Substitutions in a minibinder against Alistipes purine phosphorylase

The starting design is a helical minibinder of 91 residues with no reliably predicted position on its target, a purine phosphorylase from Alistipes.

Starting design: MRSSSFSDEAQREHDYAVEQARRGDKSGDGRFTLYDALWIMSWALQLWKDGLIDEDDLEEVFDYIADNSNLDDDELARLRRFMELFIERYR

Target: MKNEKIVILSPTEPEIAPFRYGAADGPEIRIAGVGPYRCAVTTMAAVRDCDPQLLILAGIAGAYPGSGLSVGQTVLVASECAADAGSFVAGDFTPKFSGRYDCPWLPAGVPFRAVDSNSVGVAGTPFADRVGVQIENMEGAAFFYACLQCGVPFLELRAVSNRVGDPFPEWDVRGAVTALADSLCELLHFLNTERT

Folding the sequences together gives this model.
């Protein structure tokens, strides 16, 4: 069975629950899992099972100092990098992957800033190259890679829950998740009206 | 809430969710808003899906939310339907 539809992925159920609650008859939602391995597998399974016209990864992210982003702000992601993959040579981190994965599907005219992101296995990974990068997460590079390998259109939407470096008790995860739901509804409305 | 049926892990996770809800904006009487309720319920549903709590535990969490929220009868009924549909999807 082929579906001409948008499918939403999110790393965890709490991250997507406000959106799911408000959109009971909305797009199909799949839980990608936290980290690159589960996310890549779930992304590939969603392509196989749903044959989507568009995949959207929706989740939270940390903003780097100097990014110009506020906690509670929602952004689209223009590029991803597996920023903690590499080795230390004489105490200096040498990245294994020199390039970034780009999203060629960014819509024009949406009220979301498009930013560059890192994917890391540990929040705040100190050796990841942050120059010119605004946010970090744990899934986005795997999602970009899987979608590019499958040739499926995709977007990544992230709400800022914290500034990278802030201790976990200071994070506003609940506020970010609420903003994510509102922004995802707004994005879907835009995509639907631009197609009619 | 504290539950006699929660493992230590489940109790810690539930306590975290409640603490996060209480740190957000509140009505003047300290009651959970709809978004607080969704946050707490979604955390409980993830624990259930992971096998850490059972359906009776989910009912206890729902009752805790109902007792401590500013949700009206229609909102509570909708939240219950949300919980029931989630369970049906993943059972």
């Amino acid at each position: 069975m082929k579906n001409e539809k948008i499918v939403i992925l999110s790393p965890t159920e709490p991250e997507i629950a406000p959106f799911r609650y408000g959109a009971a008859d909305g797009p199909e939602i799949r839980i990608a899992g936290v980290g690159p391995y589960r996310c890549a597998v779930t992304t590939m399974a969603a392509v196989r099972d749903c044959d989507p016209q568009l995949l959207i990864l929706a989740g939270i992210a940390g903003a780097y100092p100097g990014s110009g982003l506020s906690v509670g702000q929602t952004v689209l992601v223009a590029s991803e990098c597996a920023a903690d993959a590499g080795s230390f040579v004489a105490g200096d981190f040498t990245p294994k992957f020199s390039g970034r994965y780009d999203c060629p599907w960014l819509p024009a005219g949406v009220p979301f800033r498009a930013v560059d992101s890192n994917s890391v296995g540990v929040a705040g990974t100190p050796f990841a190259d942050r120059v010119g990068v605004q946010i970090e997460n744990m899934e986005g590079a795997a999602f970009f890679y899987a979608c590019l390998q499958c040739g499926v259109p995709f977007l990544e939407l992230r709400a800022v829950s914290n500034r990278v470096g802030d201790p976990f008790p200071e994070w506003d995860v609940r506020g970010a998740v609420t903003a994510l739901a509102d922004s995802l509804c707004e994005l879907l409305h835009f995509l639907n009206t631009e197609r009619t | 809430m504290r539950s006699s049926s929660f493992s230590d892990e489940a109790q810690r996770e539930h306590d975290y969710a409640v603490e996060q809800a209480r740190r957000g904006d509140k009505s003047g009487d300290g009651r959970f808003t709809l978004y607080d309720a969704l946050w707490i319920m979604s955390w409980a549903l993830q624990l259930w899906k992971d096998g850490l709590i059972d359906e009776d535990d989910l009912e206890e969490v729902f009752d805790y939310i109902a007792d401590n929220s500013n949700l009206d009868d229609d909102e509570l009924a909708r939240l219950r339907r949300f919980m029931e549909l989630f369970i049906e999807r993943y059972r």

Nothing here was measured in a laboratory: both the structures and the verdict on each variant are computed predictions. Each variant is made from, and compared with, the best design so far, called the template. Substitutions are always in the binder.

1. What does Tyr35→Ala, in helix 2, do to the starting design? It gives a predicted loss. A large aromatic side chain shrinks to a methyl group, but neither design sits reliably on the target, so no lost contact can be blamed.

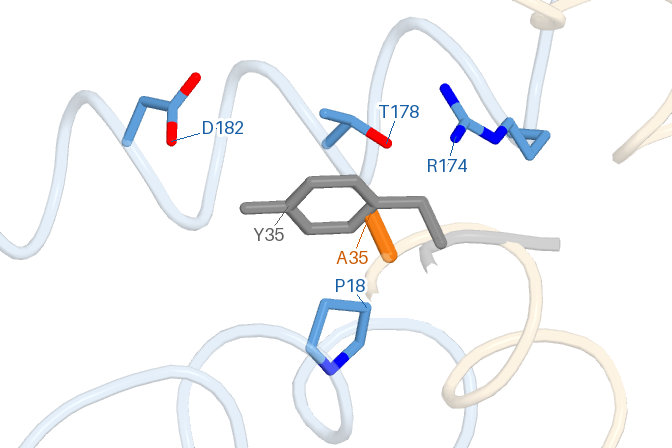
Tyr35→Ala, with the old side chain in gray, the new one in orange, and target residues Pro18, Arg174, Thr178 and Asp182 in blue. Here and below, any dashes link polar atoms that lie close in one sampled model; the text counts only contacts that most of the models share.

2. How does Arg23→Tyr/Gln46→Trp fare? It scores below the template. Aromatic rings replace a positive charge in helix 1 and a polar amide in helix 2. The binder's placement stays uncertain, and the effects of the two substitutions cannot be separated.

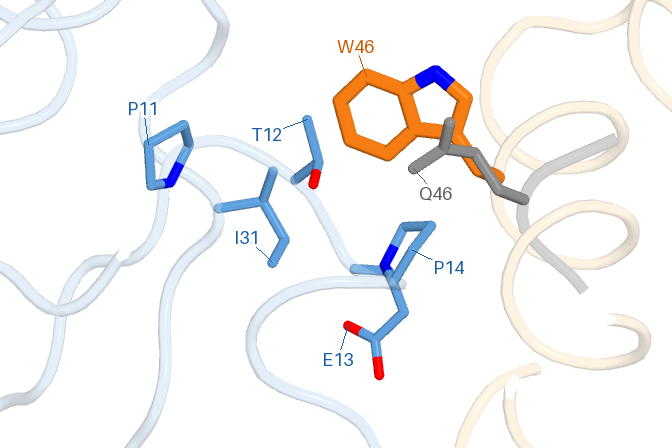
Gln46→Trp, with target residues Pro11, Thr12, Glu13, Pro14 and Ile31.

3. What follows from Phe86→Lys in helix 4? The variant ranks lower. A flexible, charged chain replaces a hydrophobic ring, which may cost nonpolar packing, though there are no dependable contacts to confirm this.

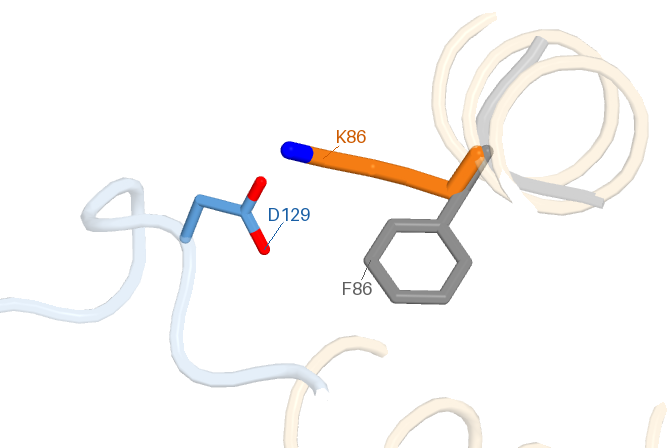
Phe86→Lys, with the old binder laid onto the new pose and target Asp129 drawn.

4. Does Ala21→Lys in helix 1 help or hurt? It is predicted to be damaging. Lysine adds length and charge where there was only a methyl group. With no settled binding mode, the cause remains unclear.

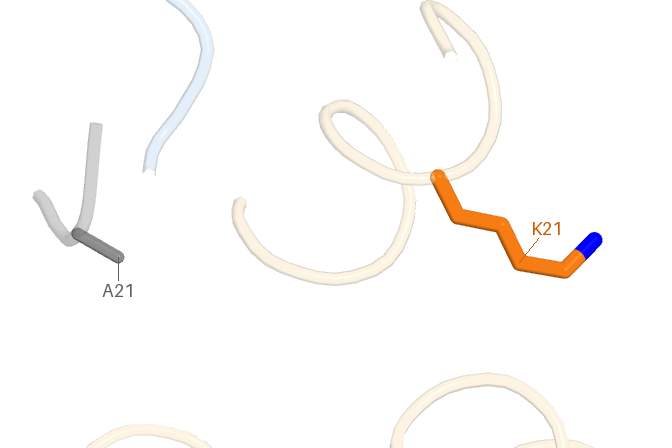
Ala21→Lys, with the old binder laid onto the new pose and no target residue close enough to draw.

5. Where does Tyr16→Ala/Arg78→Ser rank? It ranks lower than the template. Helix 1 gives up an aromatic ring and helix 4 a long, positive side chain. Either removal could be responsible, and the modelled complex is too uncertain to say which.

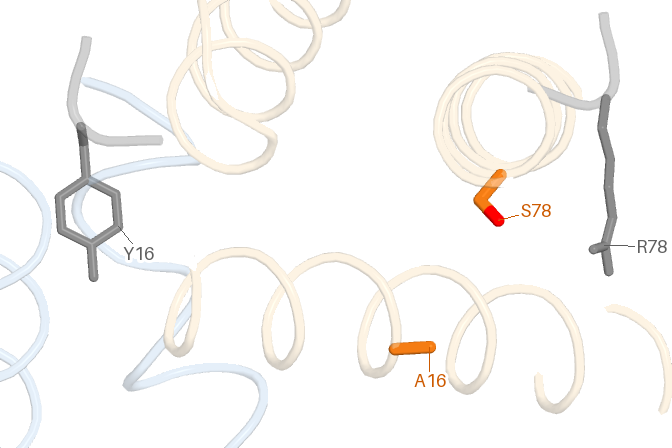
Tyr16→Ala/Arg78→Ser, with the old binder laid onto the new pose and no target residue within drawing range.

6. What is the effect of Leu38→Ser in helix 2? The result is a predicted loss. Serine is smaller, more polar and less inclined to form a helix than leucine. Any of these could matter, but neither design offers trustworthy contacts to compare.

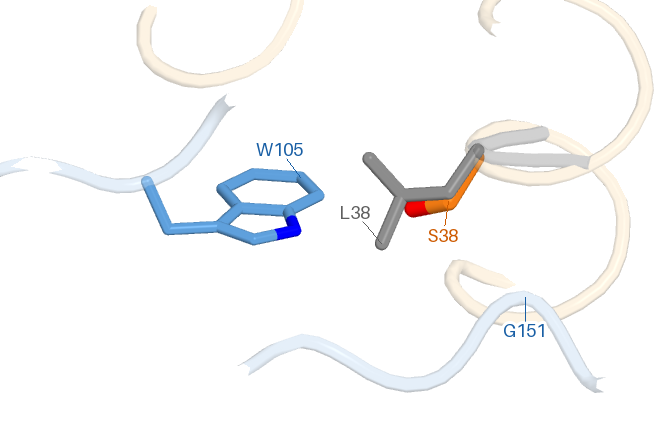
Leu38→Ser, with the old binder laid onto the new pose and target Trp105 and Gly151 drawn.

7. How does Gln20→Ala/Ser42→Tyr compare with the template? It scores below it. The pair removes an amide from helix 1 and adds a bulky ring to helix 2. The binder still finds no definite position, and neither substitution can be singled out. The starting design remains the template.

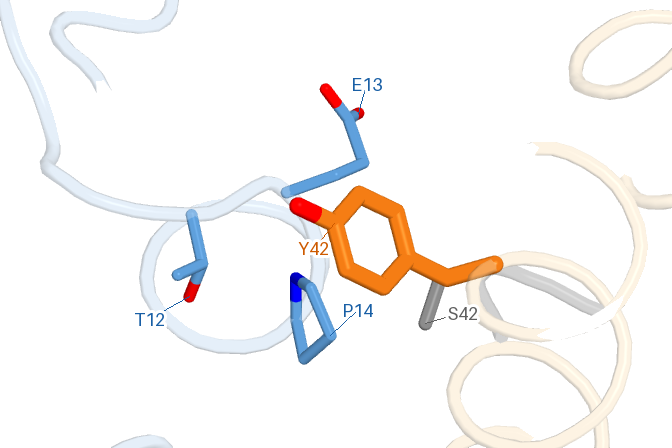
Ser42→Tyr, with the old binder laid onto the new pose and target Thr12, Glu13 and Pro14 drawn.

8. What happens with Arg89→Trp in helix 4? This substitution is predicted to be damaging. Exchanging a charged side chain for a broad aromatic one leaves the placement unresolved, so contacts supply no explanation.

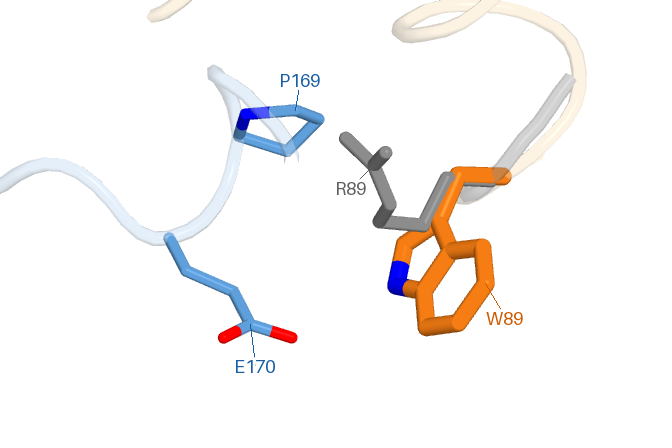
Arg89→Trp, with the old binder laid onto the new pose and target Pro169 and Glu170 drawn.

9. What does Tyr35→Ala/Glu75→Ser do? It brings a large predicted gain and becomes the template. The binder now takes a defined position, in which Ala35 in helix 2 only grazes target Arg174 and Ser75 in helix 4 makes no consistent contact with the target. These contacts do not explain the gain. Since Tyr35→Ala alone ranks lower in variant 1, the removal of the acidic side chain at position 75 appears to matter. Whether it would suffice without Ala35 is untested.

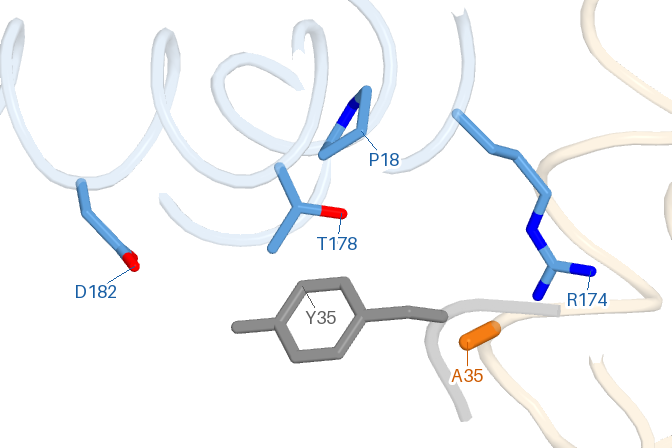
Tyr35→Ala, with target residues Pro18, Arg174, Thr178 and Asp182.

10. How does Leu38→Ile in helix 2 fare? It ranks higher and is carried forward. Both side chains rest against target Ala17 and Tyr21, a nonpolar patch on a helix. Isoleucine is the same size as leucine but branches nearer the backbone, so a better fit to the same partners is a plausible reason. The loss with serine in variant 6 is also consistent with a preference for hydrophobic bulk here.

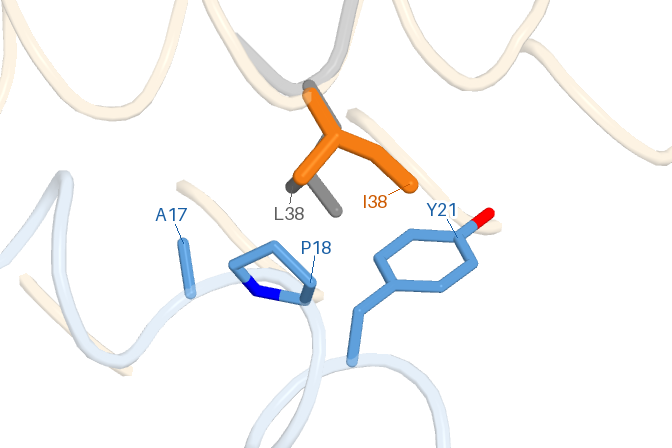
Leu38→Ile, with target residues Ala17, Pro18 and Tyr21.

11. Does Phe86→Tyr in helix 4 help or hurt? It gives a predicted loss. Phe86 lies against target Glu13 and Arg20, and tyrosine keeps both contacts while adding a hydrogen bond to Glu13. Nearby, binder Phe82 loses contact with target Ala17. The hydroxyl may disturb local packing, or cost more to remove from water than its new bond repays.

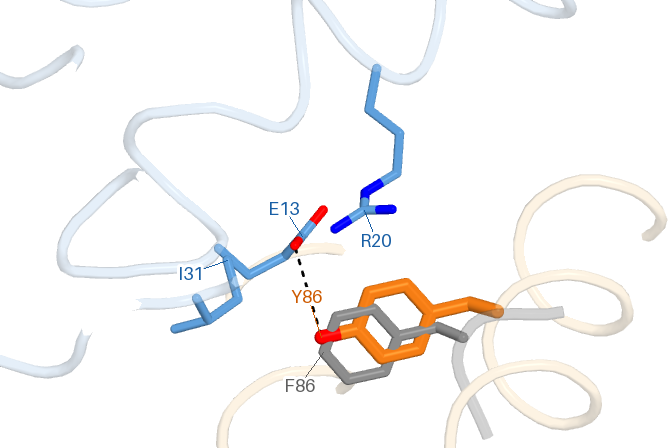
Phe86→Tyr, with target residues Glu13, Arg20 and Ile31.

12. What about Phe86→His at the same position? It scores far below the template. Histidine touches and hydrogen-bonds to target Glu13 but lacks phenylalanine's contact with target Arg20. Elsewhere, binder Tyr16 gains hydrogen bonds to the backbone of target Trp171 and Val173 and packs against the latter. However, binder Arg23 and Arg78 lose their bonds to the backbone of target Pro169 and Tyr21, respectively, and binder Ile38 leaves target Ala17. With lysine, tyrosine and histidine all ranking lower, position 86 seems to prefer a wholly nonpolar side chain.

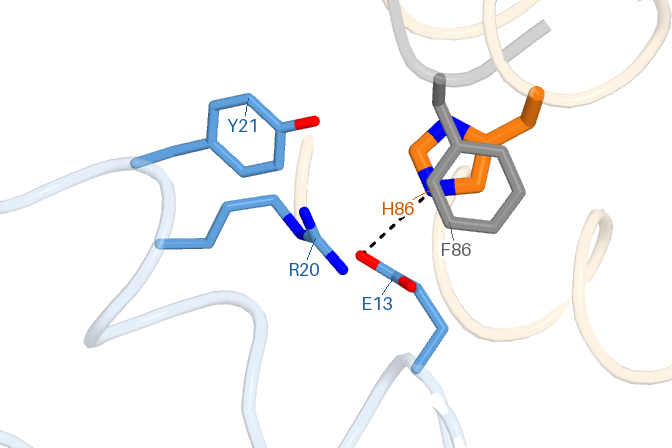
Phe86→His, with target residues Glu13, Arg20 and Tyr21.

13. What is the effect of Ser42→Tyr by itself? It is predicted to be severely damaging. In the template, this helix 2 serine fits closely against target Glu13 and Pro14, whereas with tyrosine the binder no longer has a dependable position. There is probably too little room for the ring, a reading compatible with variant 7.

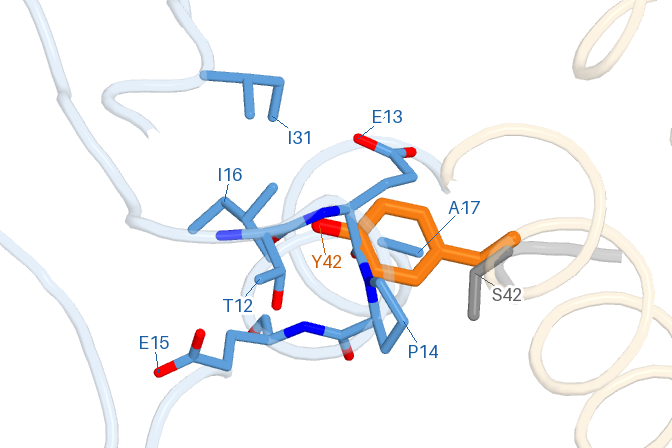
Ser42→Tyr, with the variant laid onto the earlier design's pose and target Thr12 through Ala17 and Ile31 drawn.

14. Where does Phe82→Tyr in helix 4 rank? It scores above the template and takes its place. Phe82 contacts target Ala17, Arg20 and Tyr21, while Tyr82 instead lies against target Glu13 and hydrogen-bonds to it. A hydroxyl is a good partner for an acidic residue, which may account for the gain. Elsewhere, binder Tyr16 gains packing with target Val173 and bonds to the backbone of target Trp171 and Val173. Binder Ile38 parts from target Ala17, and binder Arg78 loses its bond to the backbone of target Tyr21. These same shifts accompany a large loss in variant 12, so they are not enough to explain the outcome.

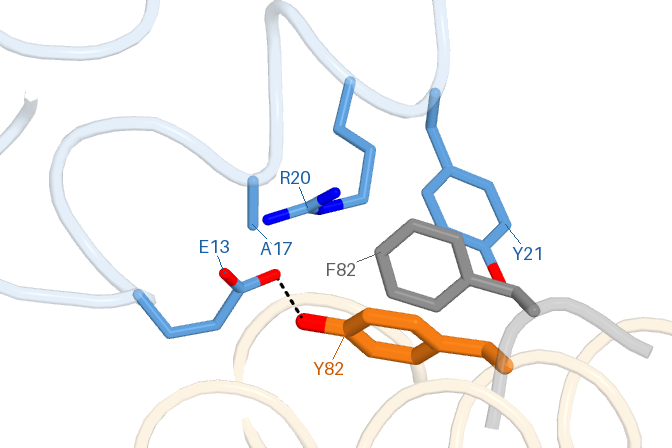
Phe82→Tyr, with target residues Glu13, Ala17, Arg20 and Tyr21.

15. What follows from Gln20→Arg/Tyr82→Phe? The result is a large predicted loss, and the template stands. In helix 1, binder Gln20 packs against target Arg174 and hydrogen-bonds to its backbone, whereas the new arginine puts a positive charge beside that positive residue. Phe82 gives up tyrosine's bond to target Glu13 and returns to target Arg20 and Tyr21. Binder Ile38, Arg78 and Phe86 recover interactions along that target helix, but binder Tyr16 loses its hold on target Val173. Undoing the gain of variant 14 probably explains part of the loss and charge repulsion may add to it, though Gln20→Arg is not tested alone on this template.

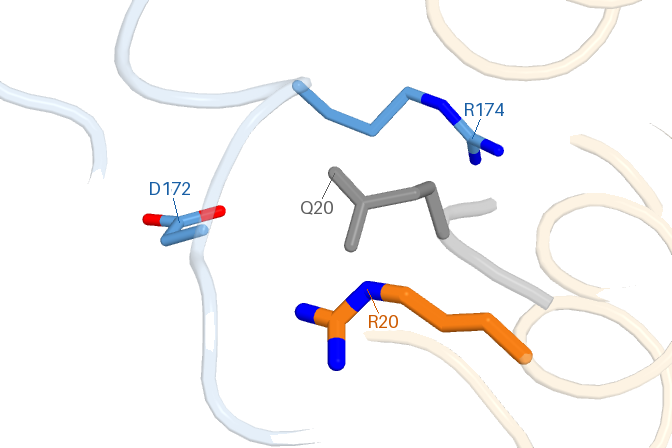
Gln20→Arg, with the old binder laid onto the new pose and target Asp172 and Arg174 drawn.

The best design overall is variant 14, which carries Tyr35→Ala/Leu38→Ile/Glu75→Ser/Phe82→Tyr. It ranks far higher than the start, and its interface is predicted with confidence.

Final design: MRSSSFSDEAQREHDYAVEQARRGDKSGDGRFTLADAIWIMSWALQLWKDGLIDEDDLEEVFDYIADNSNLDDDSLARLRRYMELFIERYR

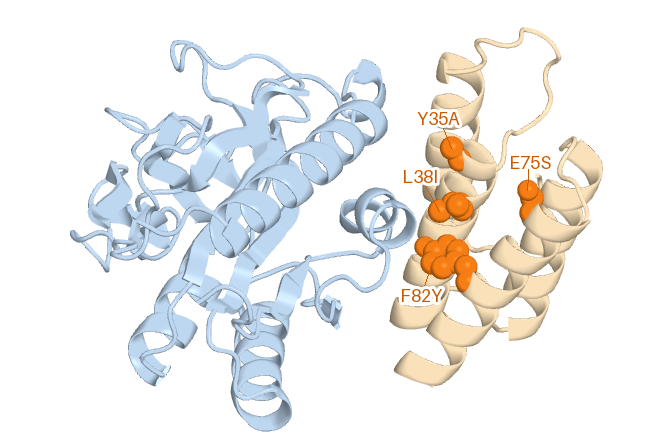
The whole final complex, with the target in pale blue, the binder in pale orange and the side chains that differ from the start as orange spheres.

The predictions favor a binder that spans two regions of this target. The first runs from target Thr12 to Tyr21 and includes Ile31. From binder helix 2, Trp39, Ser42, Trp43 and Gln46 gather around target Pro14, with Gln46 also bonding to the backbone of target Glu13. Binder Ile38 and Arg78 meet target Tyr21, and binder Tyr82 and Phe86 cover target Glu13. Binder Lys49 and Tyr90 rest on target Ile31, with Tyr90 bonding to its backbone.

The second region runs from target Phe168 to Val177. Binder Tyr16 lies against target Phe168 and Val173 and bonds to the backbone there, while binder Trp39 reaches target Val173, Arg174 and Val177. Target Arg174 also takes a salt bridge from binder Asp36 and a backbone hydrogen bond from binder Gln20. Many of these roles, including those of both binder tryptophans, rest on the modelled structure alone.

Among the side chains compared, the predictions favor a branched hydrophobic isoleucine at binder position 38, a small residue at 42, a hydrogen-bonding aromatic at 82 and a nonpolar ring at 86. They also favor Ala35 together with Ser75 and, less certainly, a neutral amide at 20. They argue against bulk at 42, polar replacements at 86 even when these add a hydrogen bond, and probably a positive charge beside target Arg174.